Side-chain swaps in a nanobody directed at XisI

The target is the XisI protein of Thiothrix subterranea, possibly a single domain of it. The site considered here includes a loop running from Asp73 to Leu77, neighbouring strands that bear Trp44, Arg48, Glu55 and Trp71, and a stretch from Leu94 to Phe101.

Target sequence: METPVAFYQRCIKQILSKYGTLKTDDSETELIFDDERMRYLVMWLGWRGHKRIHECAIHIDIVDEQIVIQWNDTEELLDETLMEMGVPKTAICLGTIPPEFRAATLPEESSLYQKAA

Starting nanobody (VHH) sequence: QVQLQESGGGLVQPGGSLRLSCAASGTGASNNGKGWYRQAPGKERELVASITSSGLTVYAESVEGRFTISRDNVKNTLYLQMNSLKPEDTAMYYCRDFKYESWGQGTQVTVSS

The predicted pose of the binder on its target:
Amino acid sequence: METPVAFYQRCIKQILSKYGTLKTDDSETELIFDDERMRYLVMWLGWRGHKRIHECAIHIDIVDEQIVIQWNDTEELLDETLMEMGVPKTAICLGTIPPEFRAATLPEESSLYQKAA
Amino acid sequence: QVQLQESGGGLVQPGGSLRLSCAASGTGASNNGKGWYRQAPGKERELVASITSSGLTVYAESVEGRFTISRDNVKNTLYLQMNSLKPEDTAMYYCRDFKYESWGQGTQVTVSS
């Protein structure tokens, strides 16, 4: 039986892998999957003329059995996609919102199940 | 925190144009990636157009060539220029900040004769 964390890792890698073949004239993606430390990133790397392109597109961690979305600079609705794959809403956290503000965000954020837990 | 306020919706005839605006404010307001999404009654919310922090754009196939996303980094405002509007473009249009995964309240666009 797959553990919750192993399931989360599989879901995250499935979502992020769609970016693994993207290339433009001046950039490409690099996928960084570290299952040991539970860190998952998509990076844009390249050159626009003499300007270095080095930008994080997506950064997701798993911390204390929760998926923490640390960064998203893409149109992907990460939280909704994860939930469609079967990840509980209570297991998903936005790392871009300071902890002291999470309960005071937009109604949808404040109703993050108040972590049903 | 980023707060998003959409404006510019309204009633327009087929073939007409509208320009939607999404003003971002708050302590975390910045040039974050953002996008326009829409939801018609009884349908799922769908991406209309997006722009990353570095300026890369994506458009839904149904609007490509008719809609243009842009932003003003000084005003922290996202725009959607909507030309050649069709009845099927009728929907509530929402702005989303990708970093904070926050939504605006929406602005209604209605295209009918």
């Amino acid at each position: 039986m797959e553990t919750p964390v192993a399931f989360y890792q599989r879901c995250i890698k499935q979502i992020l892998s769609k970016y693994g073949t993207l290339k433009t004239d001046d950039s490409e993606t690099e996928l960084i999957f570290d299952d040991e430390r539970m860190r998952y990133l998509v990076m844009w790397l390249g050159w626009r003329g003499h300007k270095r392109i080095h930008e994080c597109a997506i950064h997701i961690d798993i911390v204390d059995e929760q998926i923490v979305i640390q960064w998203n600079d893409t149109e992907e609705l990460l939280d909704e996609t994860l939930m469609e794959m079967g990840v509980p809403k209570t297991a998903i956290c936005l790392g871009t919102i300071p902890p002291e503000f999470r309960a005071a965000t937009l109604p949808e954020e404040s109703s993050l199940y108040q972590k049903a837990a | 925190q980023v707060q998003l306020q959409e404006s510019g919706g309204g009633l327009v005839q087929p073939g007409g144009s509208l320009r939607l605006s999404c003003a971002a404010s708050g302590t975390g307001a910045s040039n974050n990636g953002k996008g326009w999404y829409r939801q018609a009654p009884g349908k799922e919310r769908e991406l209309v157009a997006s722009i990353t922090s570095s300026g890369l754009t994506v458009y839904a196939e149904s609007v490509e060539g008719r809609f243009t996303i842009s932003r003003d980094n000084v005003k922290n405002t996202l725009y959607l220029q909507m030309n050649s509007l069709k009845p099927e473009d009728t929907a509530m249009y929402y702005c989303r900040d990708f970093k904070y995964e926050s939504w605006g309240q929406g602005t209604q666009v209605t295209v009918s004769s």

Residues are numbered sequentially along each chain, not by an antibody convention. Each round alters the best design so far, called the template, and is compared with it. All structures and outcomes are computed predictions, and none has been tested experimentally.

Round 1. Thr52Asn changes the binder's CDR2. The starting design has no reliable pose, so Thr52 has no assignable contacts. The variant scores above it and becomes the template. The nanobody now settles on the target with Asn52 against target Asp73, where a neutral amide plausibly suits the carboxylate.

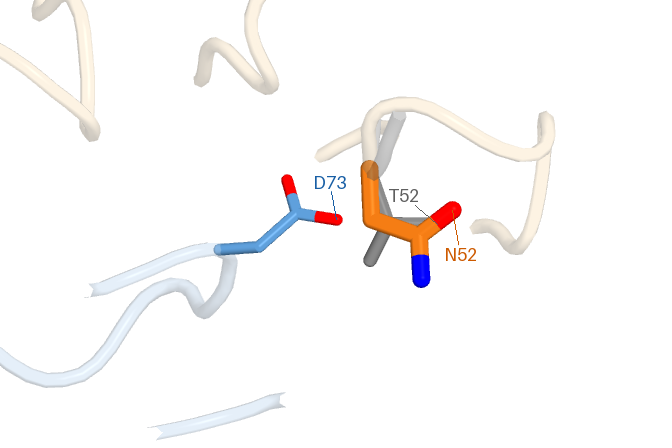
Thr52Asn beside target Asp73, with the old side chain gray, the new one orange and target residues blue. Only one of the repeated predictions is pictured each time, with dashes for its possible hydrogen bonds; the text follows the consensus of the predictions, so the two can differ.

Round 2. Gly33Ala adds a methyl group in CDR1, where the glycine backbone hydrogen-bonds to target Asp73. Predicted affinity decreases sharply, and the pose becomes uncertain. The position may lack room for a side chain or need a backbone shape that favors glycine.

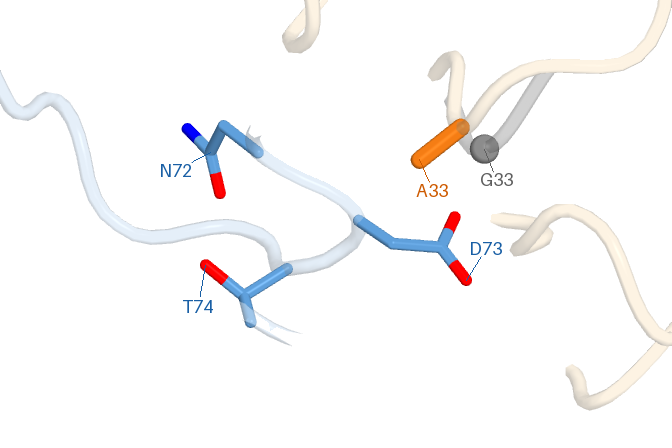
Gly33Ala with target Asn72, Asp73 and Thr74.

Round 3. Ser53Ile replaces a CDR2 serine that hydrogen-bonds to target Asp73 through both backbone and side chain. The variant is a poorer predicted binder and cannot be placed with confidence. A branched, wholly apolar side chain probably sits badly beside this acid.

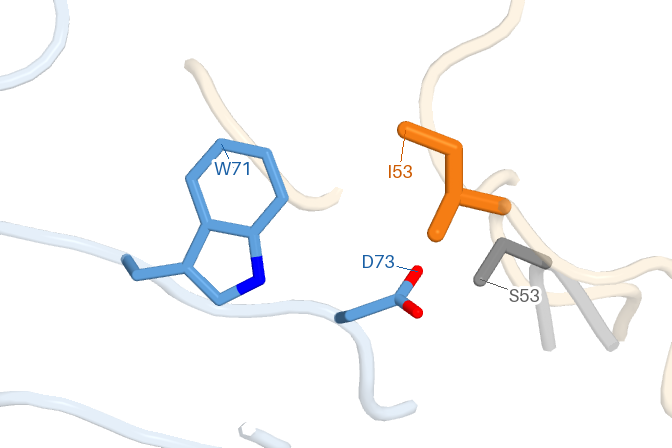
Ser53Ile with target Trp71 and Asp73.

Round 4. Asn52Thr + Leu56Ile alters two CDR2 residues, which rest on target Asp73 and Trp44, respectively. The pair is predicted to be harmful, leaving no dependable pose. Undoing the first round's swap could suffice to explain this, so the effect of Ile56 is unknown.

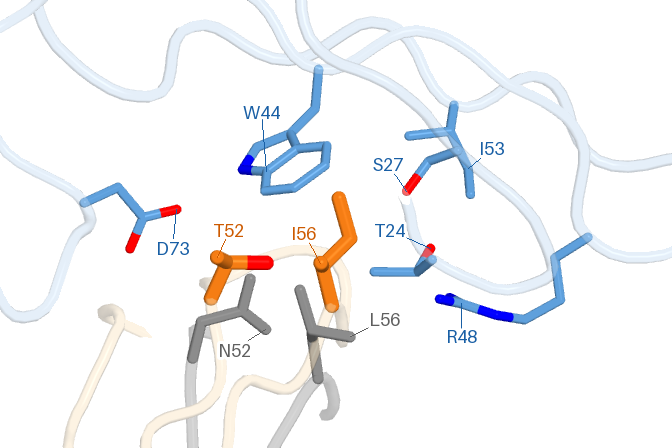
Asn52Thr + Leu56Ile among target residues including Trp44, Arg48 and Asp73.

Round 5. Ser53Asp + Phe98Trp + Glu101Arg spans CDR2 and CDR3. Binder Ser53 bonds to target Asp73, Phe98 lies along target Asp73, Thr74 and Glu75, and Glu101 touches target Leu94 near the like-charged Asp79. The variant scores far below the template, with no settled pose. Repulsion between the new Asp53 and target Asp73 is one candidate cause, but the swaps are not separated.

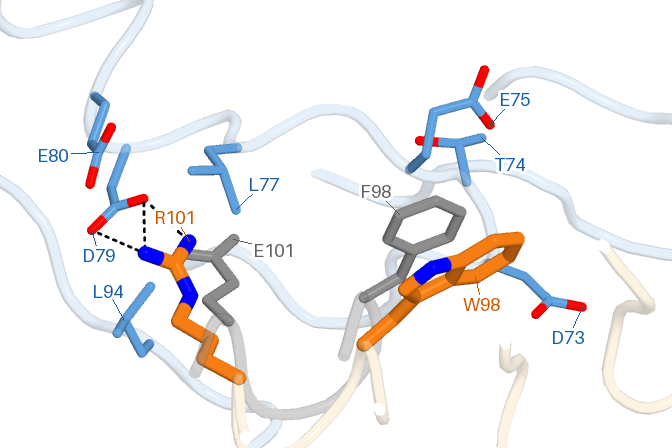
Phe98Trp and Glu101Arg with target Asp73 to Glu75, Asp79 and Leu94.

Round 6. Asn52Thr + Gly55Asp changes the binder asparagine on target Asp73 and a CDR2 glycine with no lasting target contact. Predicted affinity decreases. A pose survives, but Thr52 only grazes Asp73 and Asp55 finds no steady partner. The weakened contact at position 52 is a likely contributor.

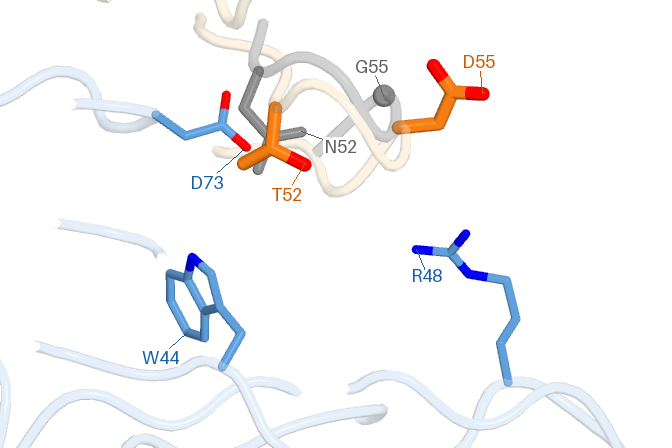
Asn52Thr + Gly55Asp with target Trp44, Arg48 and Asp73.

Round 7. Ser50Val + Asn52Asp + Lys99Tyr again involves both loops. In CDR2, Ser50 brushes target Glu75 and Asn52 meets target Asp73; in CDR3, Lys99 lies against target Trp71 and Thr96, with a backbone hydrogen bond to the latter. The result is a much poorer predicted binder whose placement is unresolved. Asp52 would bring acid against acid, although any of the swaps could contribute.

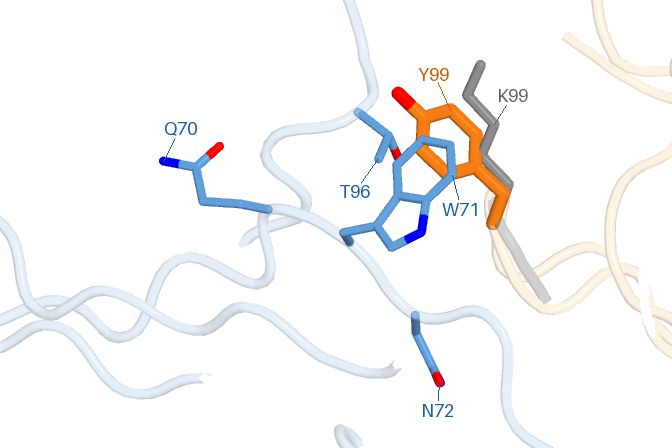
Lys99Tyr, overlaid on the template's pose, with target Gln70, Trp71, Asn72 and Thr96.

Round 8. Asn52Asp + Leu56Ile + Val58Glu stays within CDR2, where the old residues touch target Asp73, Trp44 and, faintly, Glu75. The combination is predicted to be very harmful, and no convincing pose emerges. Both added carboxylates would face target acids, suggesting repulsion.

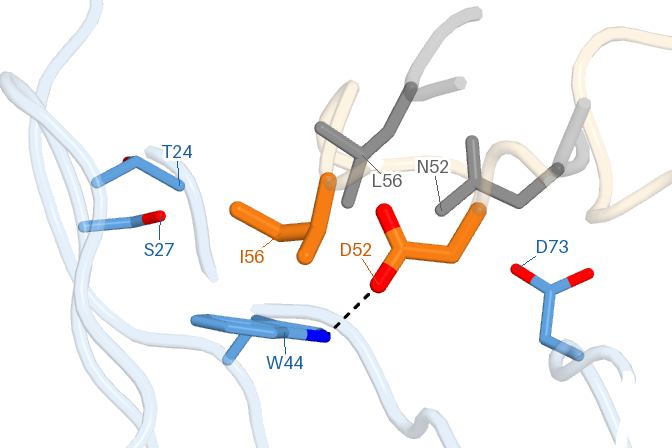
Asn52Asp and Leu56Ile with target Thr24, Ser27, Trp44 and Asp73.

Round 9. Asn52Asp alone changes the binder amide resting on target Asp73 to a carboxylate. The variant scores far below the template and lacks a reliable pose. Because the two side chains are nearly the same shape, charge is the likely cause. This swap could by itself account for the previous two outcomes.

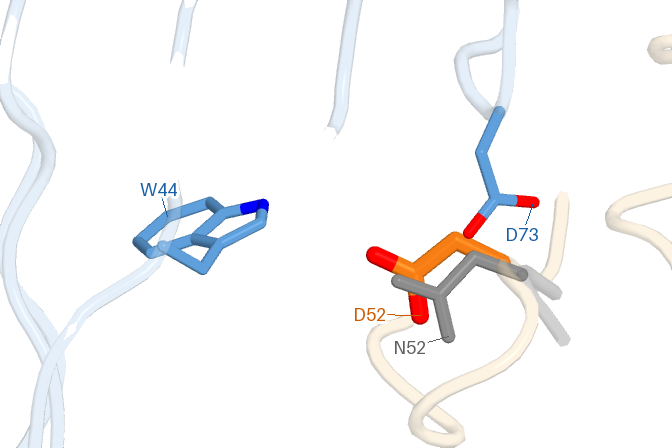
Asn52Asp with target Trp44 and Asp73.

Round 10. Gly33Ser puts a small polar side chain on the CDR1 residue whose backbone bonds to target Asp73. Predicted affinity decreases steeply, and the pose is again indeterminate. Serine and alanine fare alike, which points to limited space or backbone geometry more than polarity.

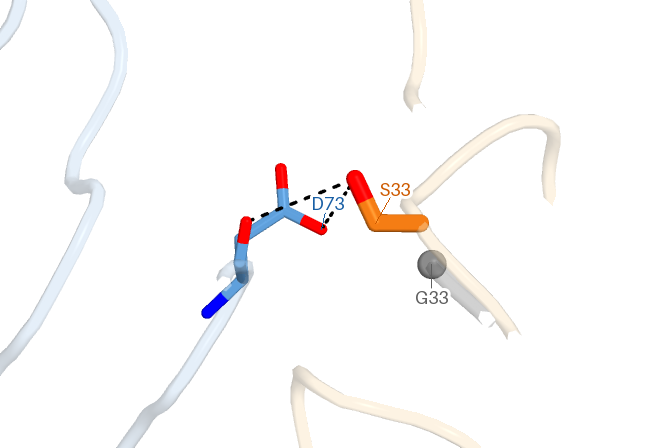
Gly33Ser beside target Asp73.

Round 11. Arg96Tyr + Phe98Asn alters CDR3. Binder Arg96 lies on target Leu77 and forms a salt bridge with Asp79, while Phe98 covers target Asp73 to Glu75. The variant is a far poorer predicted binder, without a trustworthy pose. Removing a positive charge and a ring together may leave this acidic loop poorly held.

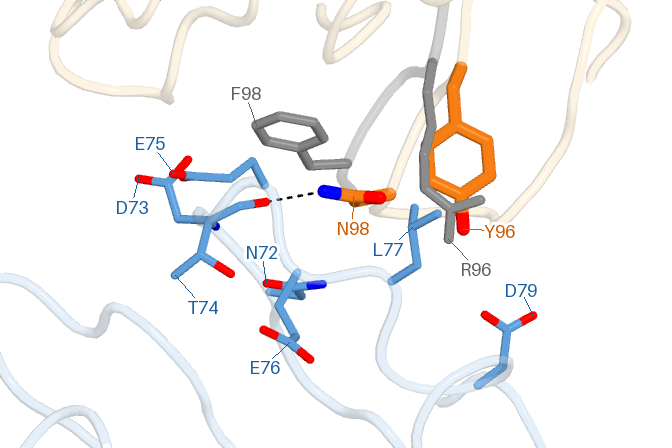
Arg96Tyr + Phe98Asn with target Asn72 to Leu77 and Asp79.

Round 12. Leu56Lys + Tyr100Trp replaces the CDR2 leucine on target Trp44 and a CDR3 tyrosine that only skims target Leu94 and Thr96. Predicted affinity increases, and both swaps enter the template. Lys56 keeps the Trp44 contact and adds a hydrogen bond to target Ser27 and a salt bridge with target Glu55, though it nears the positive Arg48. Trp100 packs against target Ile97, Pro98 and Phe101, an apolar patch that should suit its larger ring. Binder Gly33 loses its bond to Asp73. Either swap, or both, may supply the gain.

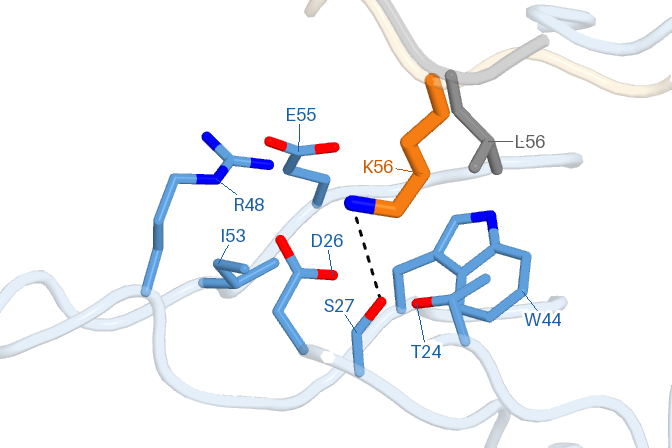
Leu56Lys among target residues including Ser27, Trp44, Arg48 and Glu55.

Round 13. Ser53Arg lengthens the CDR2 residue that bonds to target Asp73 through backbone and hydroxyl. The swap is predicted to be harmless, scoring about level with the template, and is not retained. Arg53 keeps the backbone bond and packs on target Trp71 and Asp73, perhaps offsetting the missing hydroxyl and binder Trp100's lost contact with target Pro98. Size alone is therefore unlikely to explain the isoleucine result.

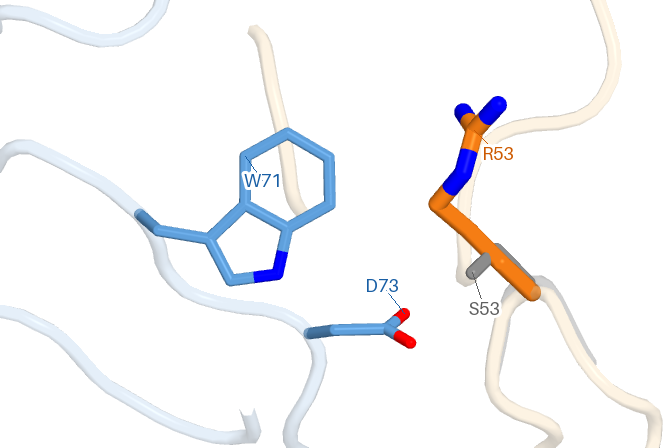
Ser53Arg with target Trp71 and Asp73.

Round 14. Ser54Asn + Lys56Glu + Trp100Tyr changes a CDR2 serine hydrogen-bonded to target Glu55, the lysine contacting target Ser27, Trp44 and Glu55, and the tryptophan on target Ile97, Pro98 and Phe101. The variant scores far below the template and has no well-defined pose. Charge reversal near Glu55 and the smaller ring are both plausible causes.

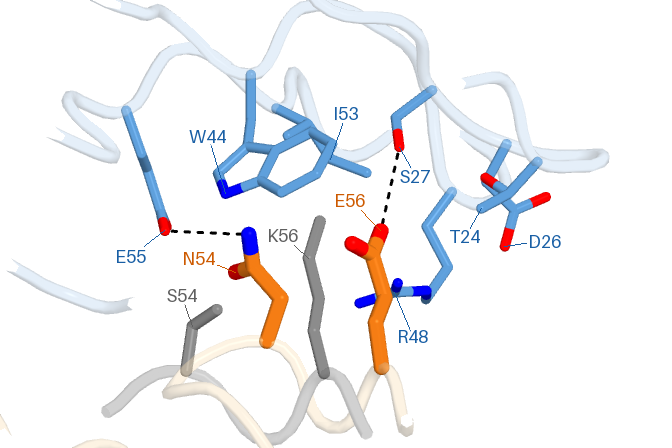
Ser54Asn and Lys56Glu with target Asp26, Ser27, Trp44, Arg48 and Glu55.

Round 15. Ser53Arg + Ser54Leu + Phe98His replaces the binder serines bonded to target Asp73 and Glu55, and the ring lying along target Asp73 to Glu75. The variant is a better predicted binder and becomes the template. Arg53 now forms a salt bridge with target Glu55, besides its Trp71 and Asp73 contacts. Leu54 packs on target Trp44, Ile53 and Glu55, and its backbone bonds to target Arg48. His98 hydrogen-bonds to target Asp73 and the Thr74 backbone. Elsewhere, binder Lys56 gains bonds to target Thr24 and Asp26, Ser50 packs on target Glu75, and both Arg96 and Glu101 part from target Asp79. Since Arg53 alone made little difference, the gain probably needs Leu54's packing, His98's polar ring or their interplay with it.

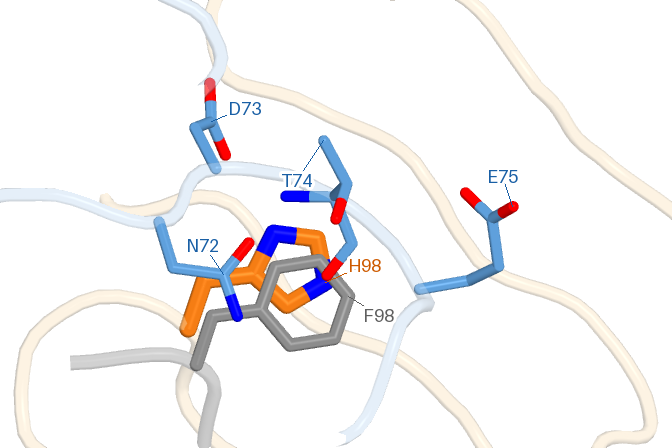
Phe98His with target Asn72, Asp73, Thr74 and Glu75.

Round 16. Asn52Asp + Lys56Glu + Arg96Lys alters the binder residue on target Asp73, the lysine paired with target Asp26, and the arginine that bonds to the target's Thr74 backbone and touches Leu77. Predicted affinity decreases greatly, and the nanobody cannot be positioned reliably. Two new acids facing target acids probably dominate, so little can be inferred about Lys96.

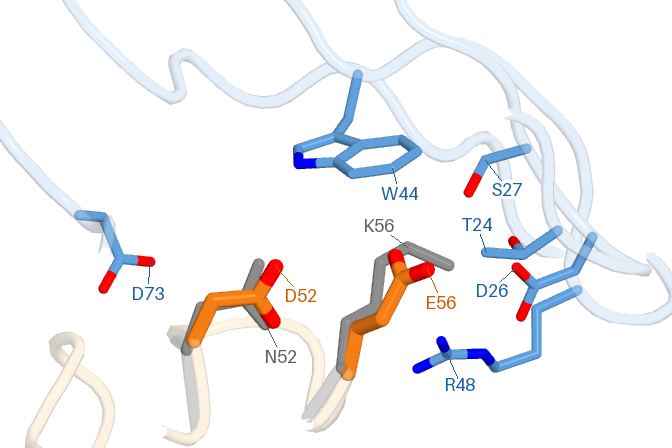
Asn52Asp and Lys56Glu, overlaid on the template's pose, with target Asp26, Trp44, Arg48 and Asp73.

Round 17. Asn52Met + Lys56Arg replaces the asparagine on target Asp73 and the lysine that engages target Thr24, Asp26, Ser27 and Trp44. The variant scores below the template. Met52 spreads over target Asp73 to Glu75. Arg56 packs on target Thr24 and Trp44 and pairs with Glu75, giving up lysine's polar bonds. Binder Arg53 loses its packing on target Trp71 and Asp73, and Leu54 loses target Ile53. The bulkier side chains may disturb the fit of CDR2.

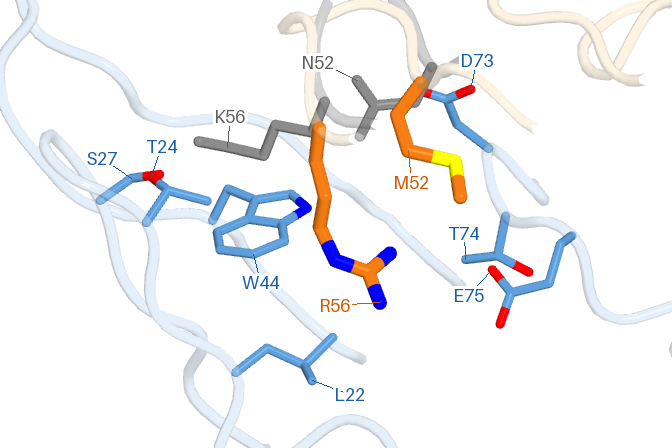
Asn52Met + Lys56Arg with target Thr24, Ser27, Trp44 and Asp73 to Glu75.

Round 18. Ser50Asp + Val58Ile + His98Ile changes two CDR2 residues resting on target Glu75 and the CDR3 histidine bonded to target Asp73 and Thr74. The set is predicted to be very harmful, with no credible pose remaining. An acid beside Glu75 and the loss of histidine's hydrogen bonds could each be responsible.

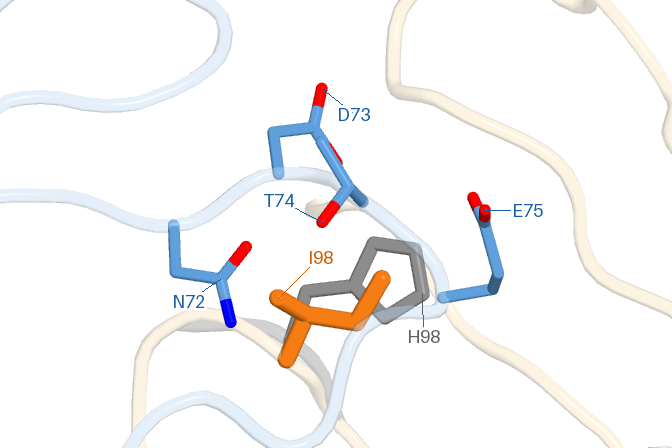
His98Ile, overlaid on the template's pose, with target Asn72 to Glu75.

The best design is that of round 15, carrying Thr52Asn + Ser53Arg + Ser54Leu + Leu56Lys + Phe98His + Tyr100Trp. It scores far above the start, and its interface is predicted with confidence.

Final sequence: QVQLQESGGGLVQPGGSLRLSCAASGTGASNNGKGWYRQAPGKERELVASINRLGKTVYAESVEGRFTISRDNVKNTLYLQMNSLKPEDTAMYYCRDHKWESWGQGTQVTVSS

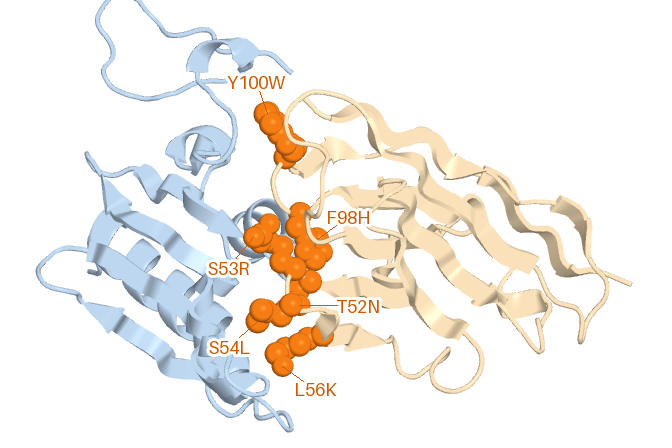
The final complex, with the target pale blue, the binder pale orange and side chains that differ from the start as orange spheres.

The predictions favor a binder that meets this acidic site with neutral polar and positive groups, flanked by apolar packing. Around target Asp73, they favor binder Asn52, Arg53 and His98, with glycine retained at 33. Lys56 serves target Thr24, Asp26 and Ser27, Leu54 covers target Trp44 and Ile53, and Trp100 lies on target Pro98 and Phe101. Support for Leu54, Lys56, His98 and Trp100 comes only from combined swaps.

Unchanged residues complete the modelled interface. In CDR3, Arg96 holds target Thr74 and Leu77, Lys99 meets target Trp71 and Thr96, and Glu101 contacts target Asn72 and Leu94. Binder Leu47, Ser50 and Val58 surround target Glu75, framework Tyr37 and Trp103 pack on target Leu77, and framework Arg45 pairs with target Glu80.

The predictions most clearly disfavor aspartate at binder position 52, alanine or serine at 33 and, less severely, threonine at 52 or isoleucine at 53. Every variant that adds an acid to CDR2 scores below its template, although only Asn52Asp is examined alone.